The target is a J domain-containing protein from Archangiaceae, possibly a single domain of it: MSQDAPPDQTPPPNPFEVLGLQGTEDLPAIRKAFLRIAAQSHPDRLRTRPPEEKAQALEVFLAAKKAFETLSQPDKRREWSEKMAPAKLRPSIPVRPGSAPTPAFGVPVYVPSPRPPPDTAAQQLYKLGMLALEAQDYGKALGMFSRAARLLPTPRYQAMELVCRGHQYLSTRFFDRARESFEQALQLHPECREARASLELVDKQSGRYLKGR

The starting design is a 94-residue minibinder: QTIRMFPIVRQGDDTITVEINLIIGDDDDDDDVFVSVEREFDPAGRELRGSSVLPPGATAELFAEPRSPNELQVGVEVSRNDRWIILPFRVPLQ

Modelled complex:
Amino acid sequence: MSQDAPPDQTPPPNPFEVLGLQGTEDLPAIRKAFLRIAAQSHPDRLRTRPPEEKAQALEVFLAAKKAFETLSQPDKRREWSEKMAPAKLRPSIPVRPGSAPTPAFGVPVYVPSPRPPPDTAAQQLYKLGMLALEAQDYGKALGMFSRAARLLPTPRYQAMELVCRGHQYLSTRFFDRARESFEQALQLHPECREARASLELVDKQSGRYLKGR
Amino acid sequence: QTIRMFPIVRQGDDTITVEINLIIGDDDDDDDVFVSVEREFDPAGRELRGSSVLPPGATAELFAEPRSPNELQVGVEVSRNDRWIILPFRVPLQ
């Protein structure tokens, strides 16, 4: 008696095939193929379609996502690539003969004095951040303070970054996260008046929100 | 910049699992970014378990706070290349 369908006669589809690929692609190409499928499966494009089509689109998206996550792991990518192209032989070429150390032609490494940090650029970004903060443009201010803090990580710049993040949380009514951001700003820079005033604002706004305001 | 969100919600017995998949792009396809963040929450919005798939140099969080006895306010935050993206949405509790 022949067996019923073997338990694994439908092996999992090769992730390269799920994404419509050949098996030789690098991660950027794999990502691009996934993103194309995801865009075609987006539920907003199917708002008026029957529920069966929406469910199928979700299945397509989830299958493509799983394939992308699998192929994002280099060892899994190699495994599945080998299952795609069984006949292609490449000669193994030894790389890198033992090399003797070669002295660099040119000047030995001179140990220079540390250059001053680019604090002028950071100071200008900080000023732009303070102007945006005065205009209550917390997104622009955050961008300026974040860039300033990357050029020159000082407690003042980092605290102002946290103040702006706190206000973004506050504007979206995440009061616990807003409070935490302002408190962290005070931990970094205890004299940050903006953080202290913002904590008072959180308490006022969370009280109104809980009362239905 | 464009953000396409694929929210997936699954109700458990005393928990809710939220999976947020984001495609973040600008005017060309070279910069498209995929972010996936999954968190399981209790009814008070406390995180129980989670996982994420992130591009290099990105951070992402999925978090929740109670809005009412029957609803969580859920947010997703992505930080990449000096950008902060906070996308609030609401999830009913059952």

The site has two largely helical patches. One, around target H42, F61, K65 and F68, faces binder strands 1 to 4. The other, around target R165, Y169, F174 and R177, faces strands 5 to 7. All structures here are computed, as is every judgment that a mutation strengthens, weakens or preserves binding.

## Candidate 1: N81->R

Binder N81 lies in a loop and has no lasting contact with the target. N81->R is predicted neither to help nor to hurt binding. The arginine also finds no stable partner, which probably explains the indifference. The starting design remains the current lead.

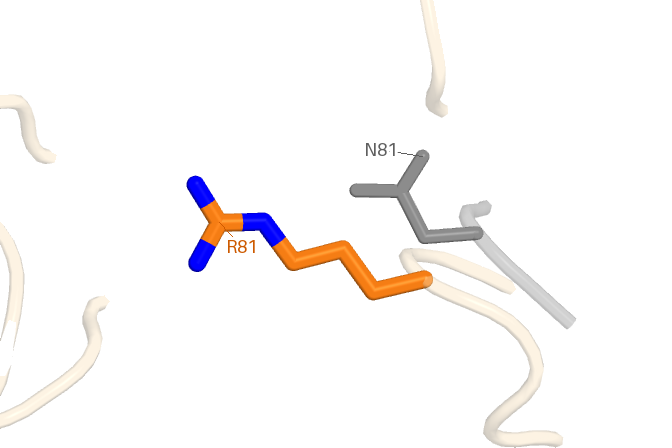
N81->R, with no target residue near enough to draw; close-ups show old side chains in gray, new ones in orange and target residues in blue. Throughout, dashed lines are the polar contacts of just the one model drawn; the text goes by what most predictions agree on, which may be fewer bonds.

## Candidate 2: M5->T + E77->R

Binder M5, on strand 1, hydrogen-bonds through its backbone to target H42. E77, on strand 6, forms a salt bridge with target R165 and a hydrogen bond with Y169. After both mutations, predicted affinity matches the current lead's, and neither is kept.

T5 preserves the backbone bond. R77 rests against R165 and Y169 despite the like charge on R165. That packing, and a new salt bridge from binder D82 to target R147, may offset the lost attraction.

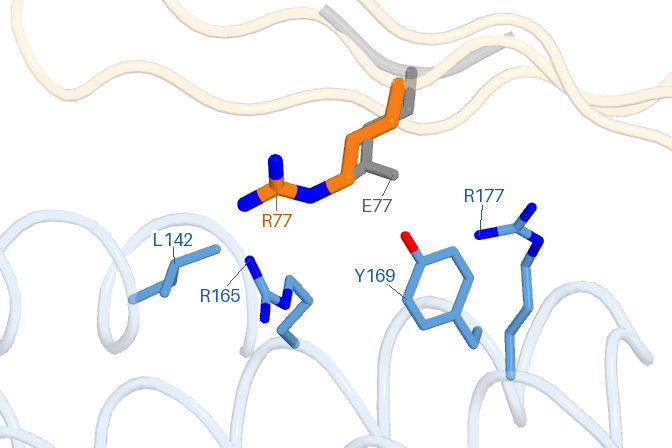
E77->R with target L142, R165, Y169 and R177.

## Candidate 3: R4->T + E77->W

Binder R4, on strand 1, lies against target H42 and near the like-charged R45, while E77 has its polar links to R165 and Y169. The pair counts as neutral for predicted binding and is set aside.

T4 still touches H42, and W77 spreads over target L142, R165, Q168 and Y169. Position 77 seems able to trade polar bonds for packing, although both substitutions come with a second mutation.

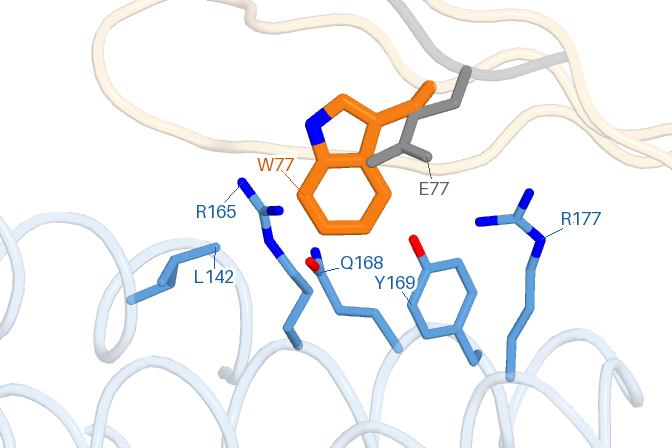
E77->W with target L142, R165, Q168, Y169 and R177.

## Candidate 4: V53->F

Binder V53, on strand 4, touches only target E69. The expected effect of V53->F is stronger binding. The ring retains E69 and reaches F68 and S72, probably covering helix surface that valine is too short to bury. This becomes the current lead.

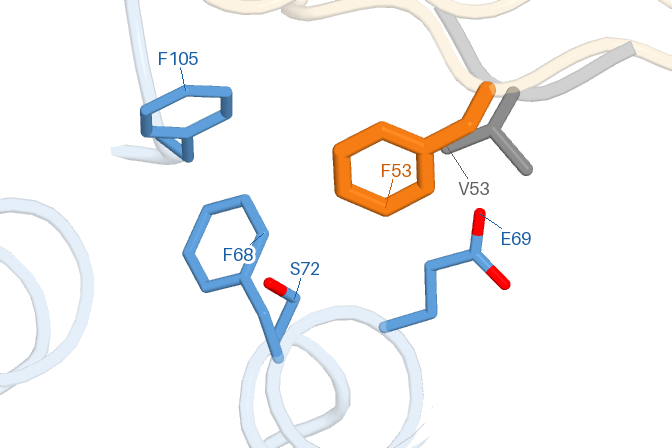
V53->F with target F68, E69, S72 and F105.

## Candidate 5: S36->K

Binder S36, on strand 3, hydrogen-bonds to target K65. In the model, S36->K seems to do nothing for affinity, and it is not adopted.

The binder does shift, perhaps to keep the two lysines apart. K36 only grazes target Q56 and V60, and strand 1 exchanges H42 and P43 for G20 and P91. Similar predicted affinity can thus conceal a changed interface.

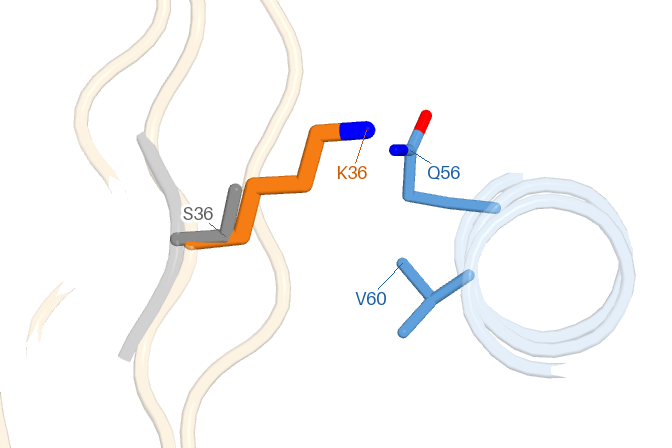
S36->K with target Q56 and V60, the old binder overlaid on the new pose.

## Candidate 6: R67->E + W84->F

In the current lead, binder R67, on strand 5, lies against target Y209 and hydrogen-bonds to it. W84, on strand 7, contacts target L142 and R165. Set against that lead, the double mutant is computed to bind better, and it takes over.

E67 keeps Y209 and adds a salt bridge and a backbone hydrogen bond with target R213. F84 keeps both neighbours and gains packing and a backbone bond with Q168. Binder E47 also pairs with target R177. An acid plausibly suits this arginine-rich patch, and the smaller ring may seat better, but the credit cannot be divided.

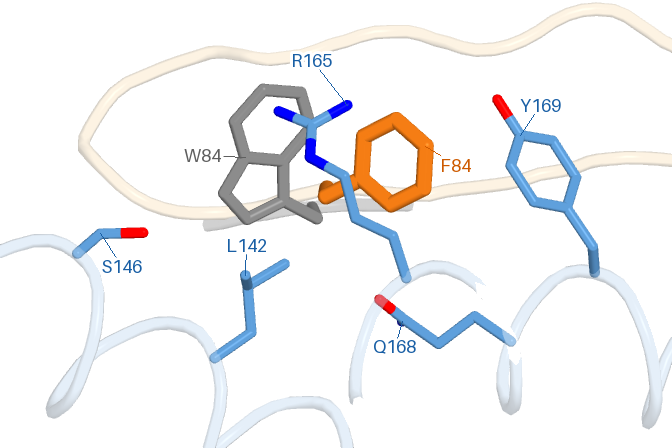
W84->F with target L142, S146, R165, Q168 and Y169.

## Candidate 7: E47->W + F53->R

Binder loop residue E47 pairs with target R177, and F53 covers F68, E69 and S72. Together these mutations are predicted to hurt binding, so the current lead stands.

W47 has no stable partner. R53 forms a salt bridge with E69 but abandons F68 and S72. As with valine, less coverage of this helix may be a cost, though the mutation at 47 could contribute.

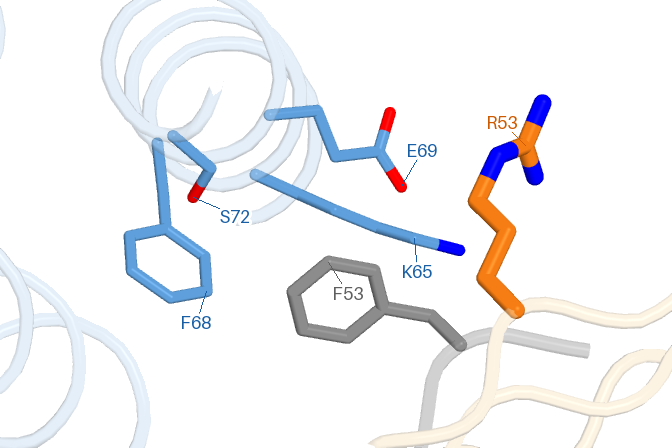
F53->R with target K65, F68, E69 and S72.

## Candidate 8: F63->D + P88->K

Binder F63, on strand 5, sits against target Y169, F174 and R177. P88, on strand 7, meets T172 and F174. After the two mutations, modelled affinity falls below the current lead's, and both are dropped.

Neither new residue holds a contact, and the binder docks differently. Replacing two nonpolar rings with charges probably removes the surface that fits around F174.

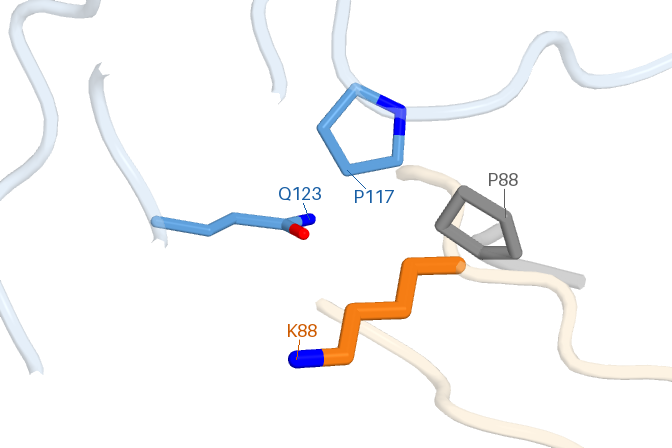
P88->K with target P117 and Q123, the old binder overlaid on the new pose.

## Candidate 9: E67->M + R90->K

Binder E67 engages target Y209 and R213, and R90, on strand 7, hydrogen-bonds to Y209. The combination rates as neutral for predicted binding and is not retained.

M67 only rests on Y209, K90 has no lasting contact, and the bridge from binder E47 to target R177 disappears. These polar links appear dispensable here.

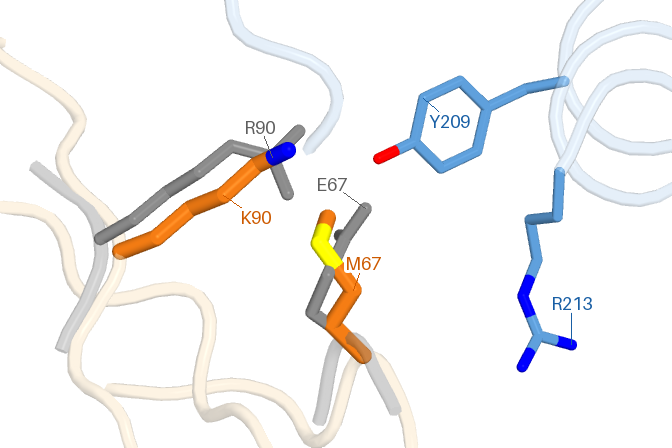
E67->M + R90->K with target Y209 and R213.

## Candidate 10: F6->M

Binder F6, on strand 1, nestles among target A38, H42, P43 and F61. The expected effect of F6->M is weaker binding, so phenylalanine stays.

M6 keeps all of these but A38. Since candidate 2 also loses that contact without a net penalty, the likelier cause is that a flexible chain fits between the target's rings less well than a flat aromatic.

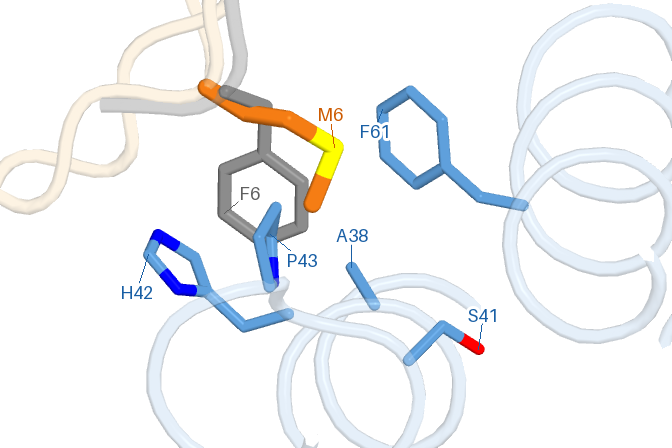
F6->M with target A38, S41, H42, P43 and F61.

## Candidate 11: F34->W + F63->S

Binder F34, on strand 3, contacts the target's own F34 along with F61, K65 and F68. Binder F63 rests on target Y169, F174 and R177. This change seems to hurt predicted binding severely and is discarded.

No reliable pose emerges. Tryptophan may crowd one patch while serine leaves a gap at the other, but either mutation could be responsible.

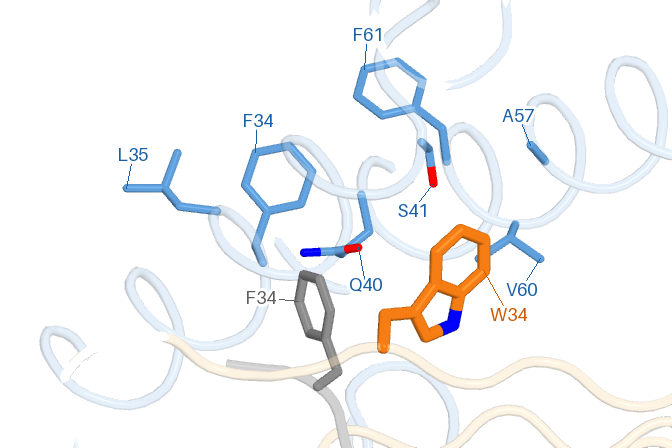
F34->W with target F34, L35, Q40, S41, A57, V60 and F61.

## Candidate 12: F34->V

Here binder F34, with its contacts to target F34, F61, K65 and F68, changes alone. Relative to the current lead, F34->V is computed to bind far worse and is rejected.

V34 still touches target F34 and F68 but loses F61 and K65. A short, β-branched side chain probably fills this hydrophobic space poorly.

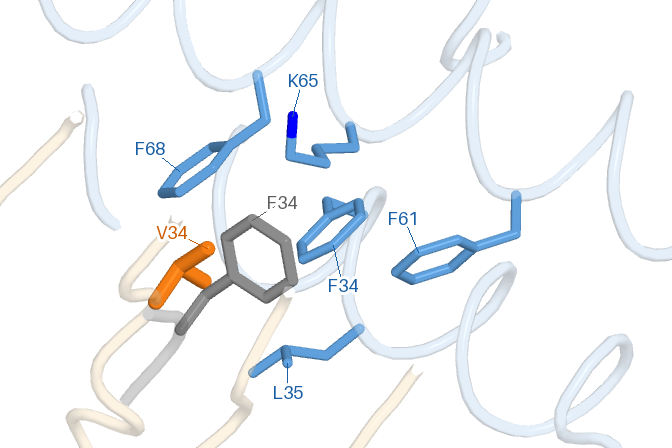
F34->V with target F34, L35, F61, K65 and F68.

## Candidate 13: F34->M + F84->T

Binder F34 sits in that same aromatic cluster, while F84 lies on target L142, R165 and Q168. The two mutations are predicted to hurt binding greatly, and neither goes forward.

M34 reaches only target F34 and F68. T84 keeps L142 and the backbone bond to Q168 but loses packing against R165 and Q168. Both patches lose nonpolar contact, and their shares of the damage are unknown.

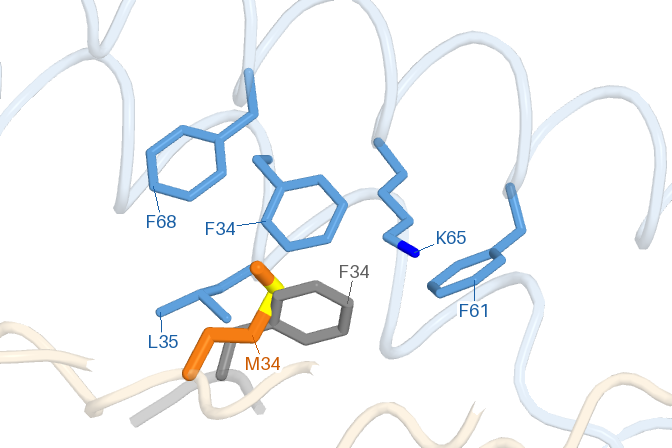
F34->M with target F34, L35, F61, K65 and F68.

## Candidate 14: I8->V + F34->L

Binder I8, on strand 1, touches target L58, while binder F34 spans target F34, F61, K65 and F68. After both mutations, expected affinity is level with the current lead's, and that lead stays.

V8 adds target L62, and binder I23 now meets target F34. Yet L34 loses F61 and K65 just as valine and methionine do, so its contacts do not explain the tolerance. Leucine's shape may fit better, or the added contacts may compensate.

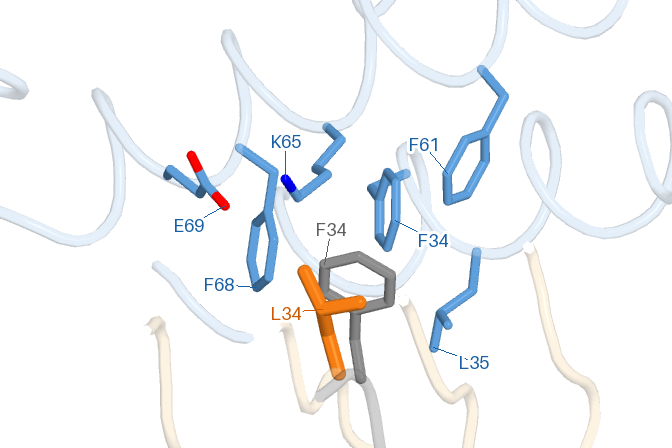
F34->L with target F34, L35, F61, K65, F68 and E69.

## Candidate 15: E19->W + E47->Q

Binder E19, on strand 2, forms a salt bridge with target K65, as E47 does with R177. The pair counts as a setback for predicted binding and is left behind.

W19 finds no lasting partner, and Q47 merely brushes R177. The pose shifts, breaking binder contacts from N21 to K65, F6 to F61 and F34 to F68. Because candidates 9 and 14 tolerate losing the E47 bridge, position 19 is the likelier culprit.

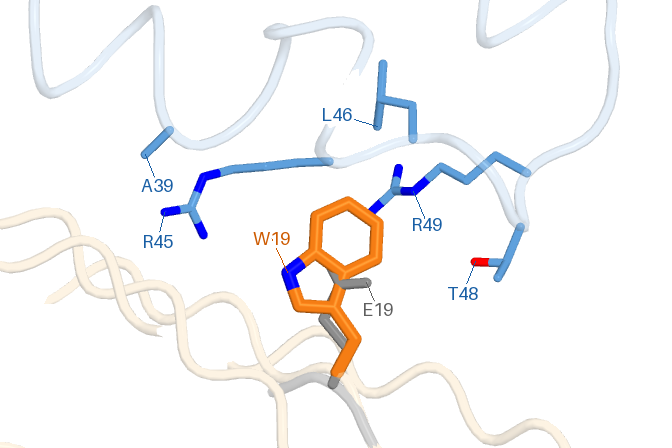
E19->W with target A39, R45, L46, T48 and R49, the old binder overlaid on the new pose.

## Candidate 16: T59->P + L62->A

Binder T59 lies in a loop and L62 on strand 5, and neither has a stable target contact. The expected effect of mutating both is stronger binding, making this the current lead.

Neither new residue engages the target, while binder E67 gains a salt bridge to target R173 and E47 loses its bridge to R177. The contacts offer no clear explanation. Proline may stiffen the loop, or alanine may let the sheet settle differently.

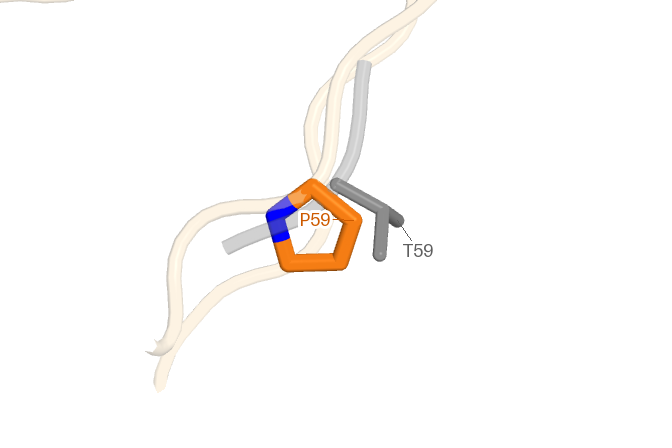
T59->P, with no target residue near enough to draw.

## Candidate 17: D31->E + F84->V

Binder loop residue D31 just skims target R31, and F84 contacts L142, R165 and Q168. In the model, the change seems to hurt binding, and it is not kept.

E31 gains a salt bridge to R31, but V84 loses R165. Binder E61 also parts from target R177, and I86 from F174. As with threonine, a small residue at 84 may loosen this patch, although neither is tested alone.

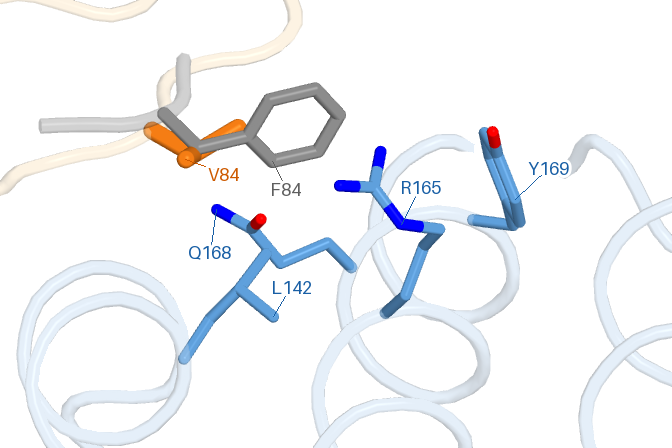
F84->V with target L142, R165, Q168 and Y169.

## Candidate 18: F6->M

In the current lead, binder F6 lies against target H42, P43 and F61. Against this background, F6->M is computed to bind far worse and yields no trustworthy pose, so it is rejected. The result agrees in direction with candidate 10 and suggests that the ring itself matters.

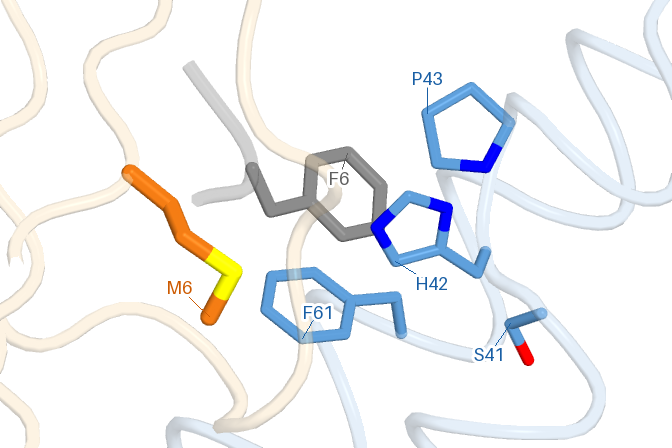
F6->M with target S41, H42, P43 and F61, the variant overlaid on the earlier design's pose.

## The resulting design

The best design is candidate 16, carrying V53->F + T59->P + L62->A + R67->E + W84->F. It is predicted to bind far better than the start, with a confidently modelled interface.

Its sequence is: QTIRMFPIVRQGDDTITVEINLIIGDDDDDDDVFVSVEREFDPAGRELRGSSFLPPGAPAEAFAEPESPNELQVGVEVSRNDRFIILPFRVPLQ

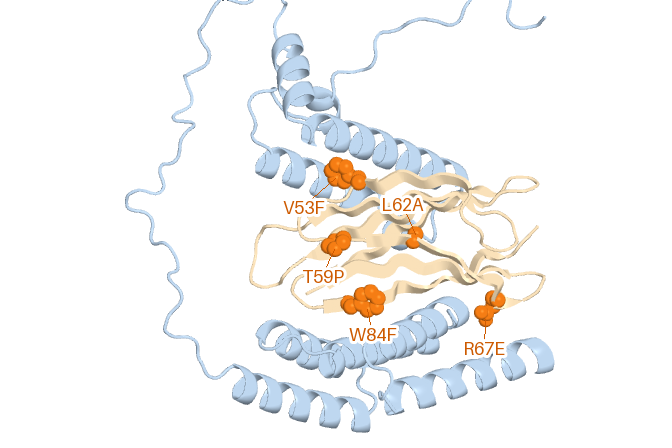
The whole final complex, with the target pale blue, the binder pale orange and side chains that differ from the start as orange spheres.

## What this target wants

At the first patch, the predictions favor phenylalanine at binder 6 against target H42, P43 and F61, and at 53 across F68, E69 and S72. They also favor it at binder 34, where leucine is tolerated alongside I8->V. Binder E19, N21 and S36 give target K65 acidic and polar partners, and E19 appears the one to preserve.

At the second patch, they favor nonpolar residues at binder 63 and 88 around target F174, and an aromatic at 84 against L142 and R165, though this evidence comes from paired mutations. Glutamate suits 67, but methionine is tolerated, and 77 and 81 appear permissive. P59 with A62 helps in the model without direct contact.

The predictions disfavor methionine at 6, valine at 34, and combinations that shrink the aromatic residues or replace nonpolar contacts with charges. In these candidates, a new salt bridge does not make up for the loss of a well-seated ring.